# Fitting a helical minibinder to a pentapeptide repeat protein

A protein surface crowded with charges is awkward to bind. Water already suits those side chains, so a binder must offer something in return for displacing it, and a shape that complements one charge can easily clash with the next. That is the problem posed by this pentapeptide repeat-containing protein from Microbacterium, whose strands and loops mix acids and bases with a few hydrophobic residues.

The target sequence, possibly one domain of the full protein: MARSSTPLAPRISAPDLPATLDPATLRPRIEVIAALVEGLSGEVDASNAHLSESVLRDVDVARLDLSRSRLVDVDIQELRGVEINGRETRWQTVRVTGGRVATLDLSRSSLSGVEFRGLRVDYLTLAGCDAFDVLFVDCIIGSLDAPQAKLGRVAFEGCRVDDVDNRGWKIEHVDLRGLDAVRYLDMAGLRGATMGDQQVTALGRHFAAAVGVDVRD

The starting binder, a 69-residue design with two helices: DDDDDDDDDDIREAIRRLAFEAMRDMLSKLLRALREYLESGSPEAKREFLEKLRAYAKEFREVLEDFED

Folding the sequences together gives this model.
């Protein structure tokens, strides 16, 4: 009996949204359900908030603080910003489609059933996060800083990243075949991940160095 | 005393925790759909309630199977 020889795909579903959404804005500790939040700009403090069955549309901020917030069934359309602080957040059944963010900080967060699609992020941190059922599609990431992350059923489609800090990964069903990565900081720490033949060949010098093999031309 | 067993337990514990949190949120939506059905009695409200009930039951079963493995 094969024991998960093929990585299980992330379980992703669209946010469950009601037919009618009421306009709203964000502030610390706000609790909203069935809200449409459009055009956030400047500096926005939405820390310790609870957003459910809601849409955030056309975000273009200098800073958005979502620290310690919970997002459940949230659809984020066009996420743009310099700094988005999502430290210690909980994301459940969330979809982010389109946008460009300089710093997206999801450190020490919990992600379950989350999809990032068509997003550019210069610096993405998932340091110390729990990420289960997470899918990245057509994303471009400069640095993926994810030390000590716990990852289960995570996959990538059509993505690229320059650097991945994967020190301390605890992973199960992590499929890297759709992630074109220039390098991983801890090659041995990829134990348990799935890669394709071409990826392994492209990273061969890094794998060799990780086990002490001296590679010369 | 190897870290290998601890690693597996940590991941499975995290999966279970997140799954239970997801079920709690699904239950909240299920109860709201039930209220809407009880108030309206419409066939559409009934279908919505039953769809959410099936989704909740499916998730619960998957969590139970994961727990027993």
């Amino acid at each position: 009996m094969a024991r998960s020889s093929t990585p299980l795909a992330p379980r992703i579903s669209a946010p469950d949204l009601p037919a009618t959404l009421d306009p709203a804005t964000l502030r610390p500790r706000i609790e909203v359900i069935a809200a449409l939040v459009e055009g956030l700009s400047g500096e926005v403090d939405a820390s310790n908030a609870h957003l459910s069955e809601s849409v955030l549309r056309d975000v273009d901020v200098a800073r958005l603080d979502l620290s310690r917030s919970r997002l459940v069934d949230v659809d984020i359309q066009e996420l743009r910003g310099v700094e988005i602080n999502g430290r210690e957040t909980r994301w459940q059944t969330v979809r982010v489609t389109g946008g460009r963010v300089a710093t997206l900080d999801l450190s020490r967060s919990s992600l379950s059933g989350v999809e990032f699609r068509g997003l550019r992020v210069d610096y993405l941190t998932l340091a110390g996060c729990d990420a289960f059922d997470v899918l990245f599609v057509d994303c471009i990431i400069g640095s993926l800083d994810a030390p000590q992350a716990k990852l289960g059923r995570v996959a990538f489609e059509g993505c690229r990243v320059d650097d991945v800090d994967n020190r301390g990964w605890k992973i199960e069903h992590v499929d890297l075949r759709g992630l074109d990565a220039v390098r991983y900081l801890d090659m041995a720490g990829l134990r348990g991940a799935t890669m394709g033949d071409q990826q392994v060949t492209a990273l061969g010098r890094h794998f060799a160095a990780a086990v002490g093999v001296d590679v010369r031309d | 005393d190897d870290d290998d067993d601890d690693d597996d337990d940590d991941i499975r514990e995290a999966i279970r925790r997140l799954a239970f949190e997801a079920m709690r949120d699904m239950l909240s939506k299920l109860l709201r759909a039930l209220r809407e059905y009880l108030e309206s009695g419409s066939p559409e409200a009934k279908r919505e309630f039953l769809e959410k009930l099936r989704a909740y039951a499916k998730e619960f079963r998957e969590v139970l199977e994961d727990f027993e493995d």

Every structure and binding effect here is computed, not measured. The starting design has no reliably predicted position on the target. Each step makes one or more swaps in the running best and is judged against it.

## 1. Is Arg32Leu + Lys52Tyr predicted to bind better, worse or the same?

Worse. Each helix trades a positive charge for a more hydrophobic side chain. Neither version docks convincingly, so contacts cannot explain the drop, and the starting design stays.

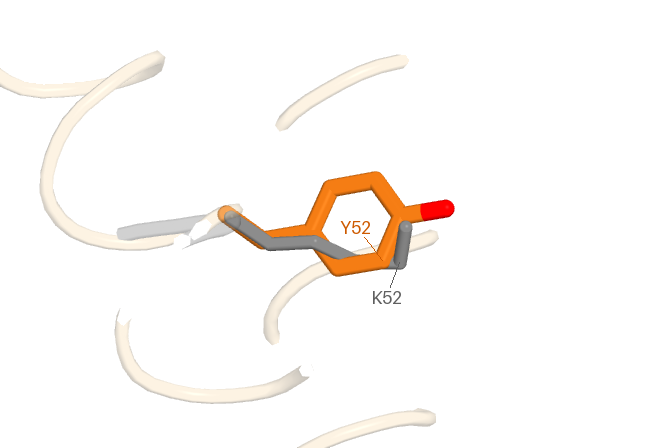
Lys52Tyr, with the old binder laid onto the new pose and the old side chain gray, the new orange; target residues, blue in these close-ups, are too distant to appear. The close-ups each come from a single predicted structure, whose polar contacts are dashed; the text follows the consensus of the predictions, so the two can differ.

## 2. Should we expect Ile11Asn + Arg24Trp + Glu59Tyr to keep, gain or lose binding?

It is likely to lose binding. The first helix acquires an amide and a bulky aromatic, and the second loses an acid. There is still no dependable pose, and no single swap can be blamed.

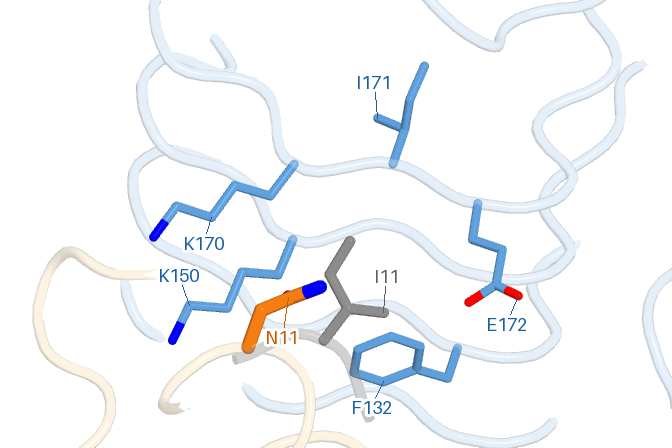
Ile11Asn with target Phe132, Lys150, Lys170, Ile171 and Glu172.

## 3. Is Lys52Ala predicted to bind more poorly than the running best?

Yes. Trimming this second-helix lysine to a methyl group leaves the docking unresolved. Both variants lacking Lys52 fare worse, hinting that its charge or reach is useful.

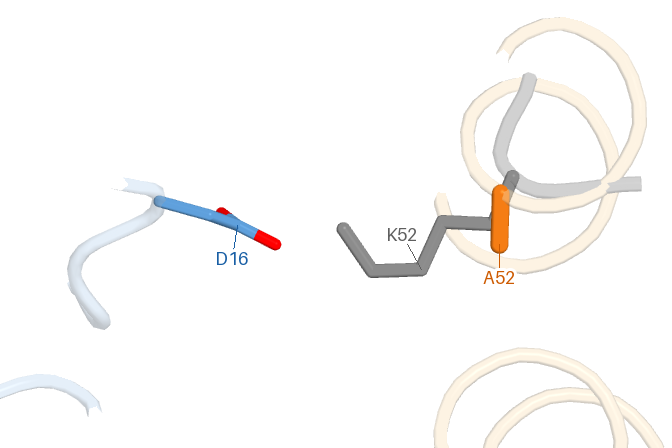
Lys52Ala with target Asp16.

## 4. Does Ile15Lys leave modelled binding better, worse or the same?

Far better, and a well-defined complex appears. The binder's new Lys15, in the first helix, lies against target Phe132 and forms a salt bridge with Glu172, despite the like charge of target Arg153 nearby.

Lysine can do two jobs, covering an aromatic ring with its hydrocarbon stem while its tip reaches an acid. Isoleucine offers only hydrocarbon, which may explain the difference. This becomes the running best.

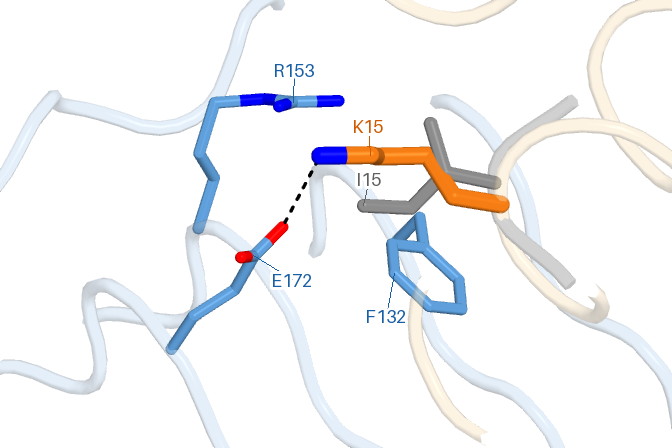
Ile15Lys with target Phe132, Arg153 and Glu172.

## 5. Is Lys29Gln expected to keep, gain or lose binding?

It is likely to lose a great deal. Binder Lys29, farther along the first helix, rests against target Glu53 and pairs with Asp73. With neutral glutamine the pose becomes uncertain, suggesting that this acidic patch needs a positive partner. Lys29 stays.

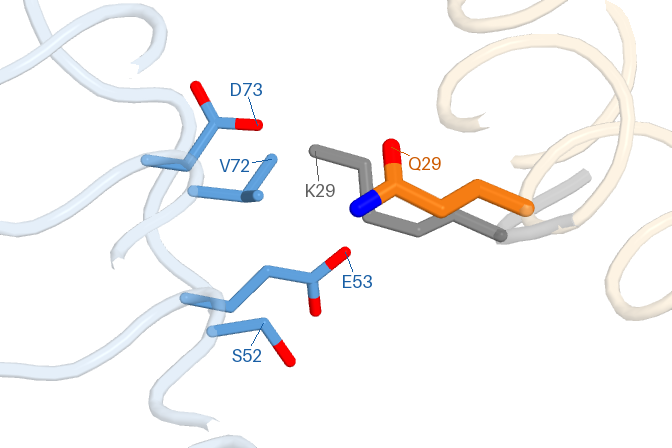
Lys29Gln with target Ser52, Glu53, Val72 and Asp73.

## 6. Would Ala22Asn weaken predicted binding?

Yes, sharply. Binder Ala22, midway along the first helix, only grazes target Gln92, yet with the larger, polar asparagine the model no longer settles on a pose. That faint contact does not explain so large a loss. The swap is dropped.

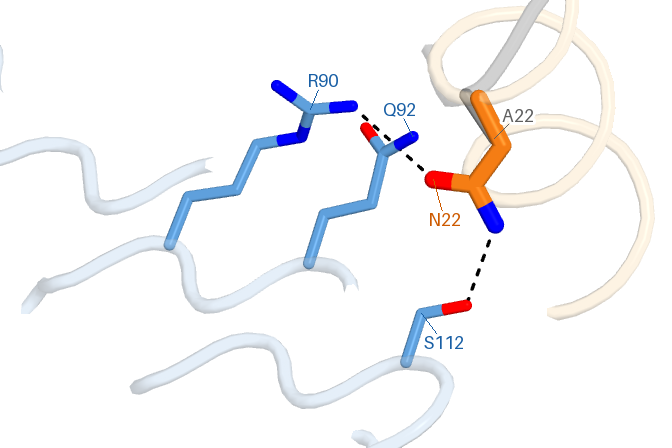
Ala22Asn with target Arg90, Gln92 and Ser112.

## 7. Is Glu21Met better, worse or the same for computed binding?

About the same. At this first-helix position, methionine keeps glutamate's contact with target Arg90 but cannot form its salt bridge. Binder Arg24 also stops sitting close to Arg90, so relieved repulsion may offset the lost attraction. The running best keeps Glu21.

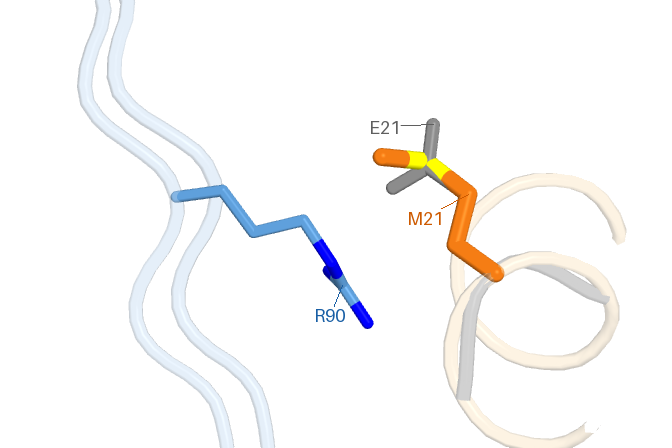
Glu21Met with target Arg90.

## 8. Is Leu18Ile likely to keep, gain or lose binding?

It is predicted to keep it. Both isomers sit in the first helix against target Ser110, Asp130 and Phe132, so this spot seems to accept either branching pattern. Binder Glu65 loses its salt bridge to target Arg11 at little apparent cost. Leu18 remains.

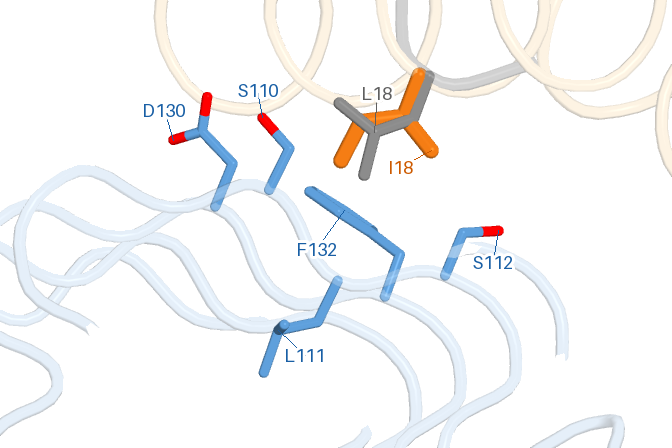
Leu18Ile with target Ser110, Leu111, Ser112, Asp130 and Phe132.

## 9. Does Arg17Tyr + Asp66Gln bind more poorly in the model?

Yes, much more poorly. In the first helix, binder Arg17 pairs with target Asp130. In the second, Asp66 bridges target Arg11 and Arg153, though it lies near the acidic Asp133. Neutralizing both leaves no trustworthy pose. The lost salt bridges are a plausible cause, but their shares cannot be separated. Both original residues stay.

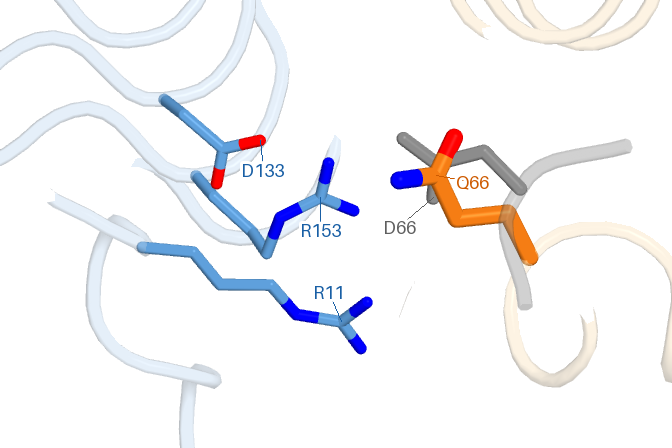
Asp66Gln with target Arg11, Asp133 and Arg153.

## 10. Is Asp25Glu + Glu62Asn predicted to be better, worse or the same?

Better. In the first helix, binder Asp25 touches target Val72 and pairs with Arg90. The longer Glu25 gives up that salt bridge here, but touches both Val72 and Gln92. In the second helix, Asn62 preserves glutamate's contact and backbone hydrogen bond with target Arg11.

Elsewhere, binder Ala22 gains a backbone hydrogen bond to target Gln92, and binder Lys29 a salt bridge to Glu53. The helix may be seating more snugly, though neither swap can claim the credit alone. Both enter the running best.

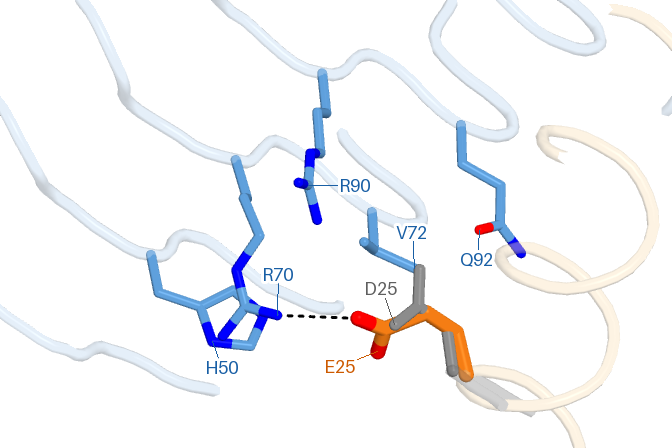
Asp25Glu with target His50, Arg70, Val72, Arg90 and Gln92.

## 11. Should Ala14Thr + Leu31Ser keep, gain or lose modelled binding?

It is likely to keep it. Both swaps lie in the first helix. Thr14 retains alanine's contacts with target Asp130 and Phe132 and adds Lys150, while position 31 makes no lasting contact either way. Binder Leu18 loses touch with target Ser110, and binder Ala22 loses its hydrogen bond to Gln92, perhaps cancelling any benefit. Neither swap is kept.

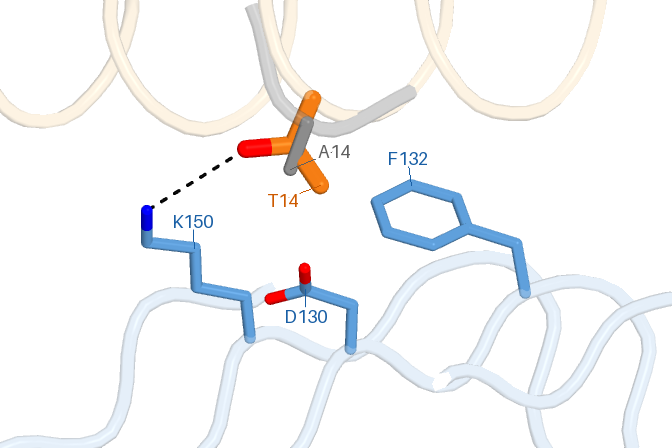
Ala14Thr with target Asp130, Phe132 and Lys150.

## 12. Is Glu25Phe expected to bind more weakly than the running best?

Yes. The ring touches target Val72 and Gln92 just as glutamate does, while binder Lys52 loses a salt bridge to target Glu53. With the target's Arg70 and Arg90 nearby, a flexible acid probably suits this spot better than a rigid aromatic. Glu25 stays.

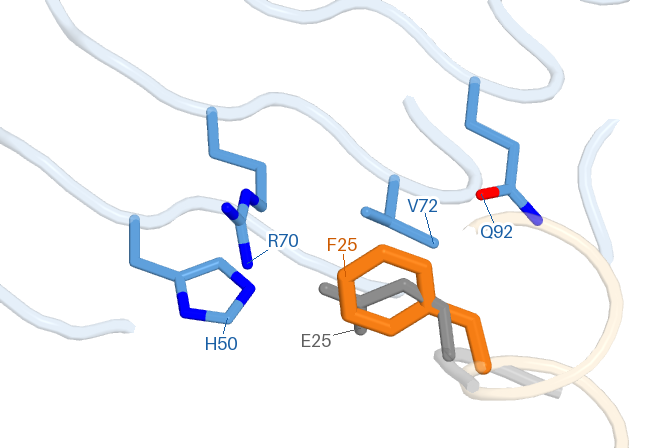
Glu25Phe with target His50, Arg70, Val72 and Gln92.

## 13. Does Ile11Leu + Ala22Asn + Glu59Arg make predicted binding better, worse or the same?

Better. Near the start of the first helix, Leu11 keeps isoleucine's contacts with target Phe132, Ile171 and Glu172 and also reaches Lys150 and Lys170. Asn22 replaces alanine's backbone hydrogen bond to target Gln92 with close contact there and a hydrogen bond to Ser112.

In the second helix, Glu59's hydrogen bond to target Ser13 gives way to a richer arrangement: Arg59 pairs with Asp73, touches Thr93 and hydrogen-bonds to the backbone of target Ala14. Binder Glu21 also regains a salt bridge to target Arg90, and binder Tyr56 meets target Asp16.

All three swaps carry forward. Ala22Asn alone fared badly in step 6, so its effect seems to depend on its surroundings, and we cannot tell whether it helps here or is merely tolerated.

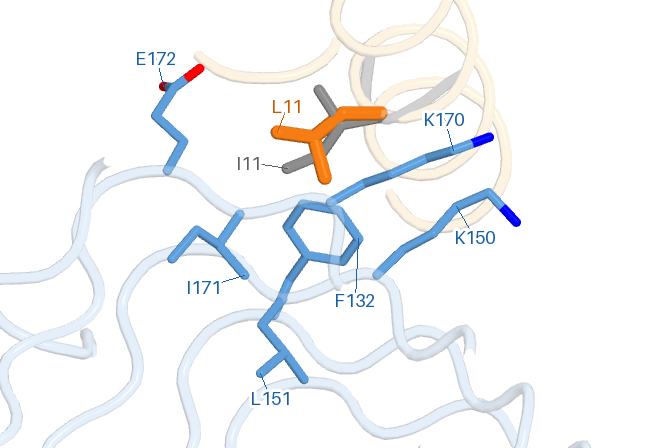
Ile11Leu with target Phe132, Lys150, Leu151, Lys170, Ile171 and Glu172.

## 14. Is Asp8Ala + Ala14Thr + Glu48Tyr expected to keep, gain or lose binding?

It is likely to lose binding. Position 8, early in the first helix, has no stable target contact before or after, and Tyr48 in the second helix only brushes target Glu53, where glutamate made no lasting contact. Thr14 keeps target Asp130 and hydrogen-bonds to Lys150 but loses Phe132, while binder Asp10 stops resting against target Lys170. These shifts do not single out a cause, and the running best stands.

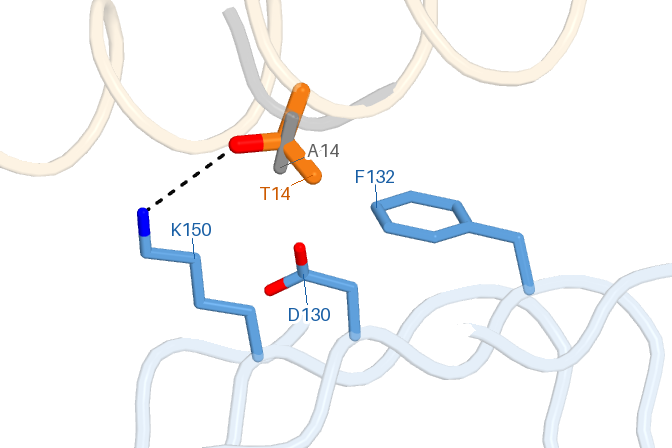
Ala14Thr with target Asp130, Phe132 and Lys150.

## 15. Does Ala14Thr alone bind more poorly in the prediction?

No, predicted binding is comparable. Thr14 keeps both target Asp130 and Phe132, and its hydroxyl offers a hydrogen bond to Lys150. Binder Asp10 again loses its close contact with target Lys170, possibly offsetting that gain. The drop in step 14 therefore seems to require one or both of the other swaps. Ala14 stays.

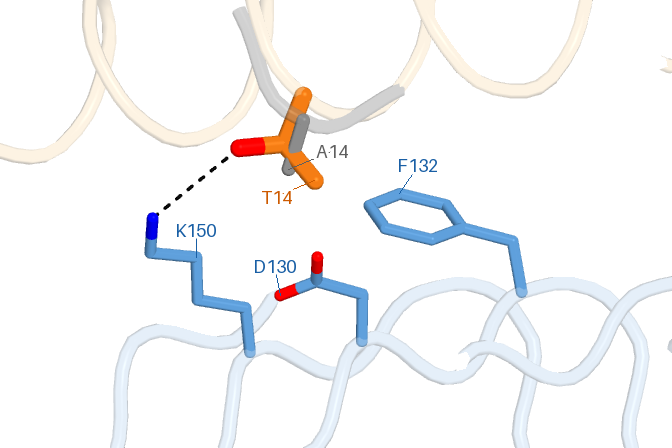
Ala14Thr with target Asp130, Phe132 and Lys150.

## What this target wants from a binder

The overall best comes from step 13 and carries Ile11Leu + Ile15Lys + Ala22Asn + Asp25Glu + Glu59Arg + Glu62Asn. It has a confidently modelled interface and is predicted to bind far better than the start.

Its sequence: DDDDDDDDDDLREAKRRLAFENMREMLSKLLRALREYLESGSPEAKREFLEKLRAYAKRFRNVLEDFED

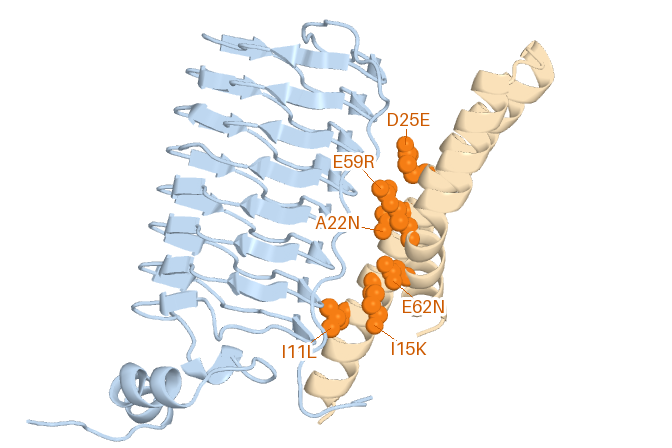
The whole final complex, with the target pale blue, the binder pale orange and side chains that differ from the start as orange spheres.

The predictions favor a small hydrophobic cluster around target Phe132, built from binder Leu11, a small residue at 14, and leucine or isoleucine at 18. Lys15 adds its stem to that cluster and its charge to target Glu172, and gives the clearest single-swap gain.

Around the cluster, they favor matched charges. On the binder, Arg17 meets target Asp130, while Lys29, Arg32, Lys52 and Arg59 serve the acidic patch of target Asp16, Glu53 and Asp73. Binder acids answer the target's bases: Asp10 pairs with Lys170, Glu25 in the final model with Arg70 and Arg90, Glu65 with Arg11, and Asp66 with Arg11 and Arg153. Binder position 21 is more forgiving, accepting methionine as well as glutamate.

The predictions argue against neutralizing Lys29, removing Lys52, stripping the charges from 17 and 66 together, or placing phenylalanine at 25. Asparagine at 22 is supported only alongside the other swaps in the final design.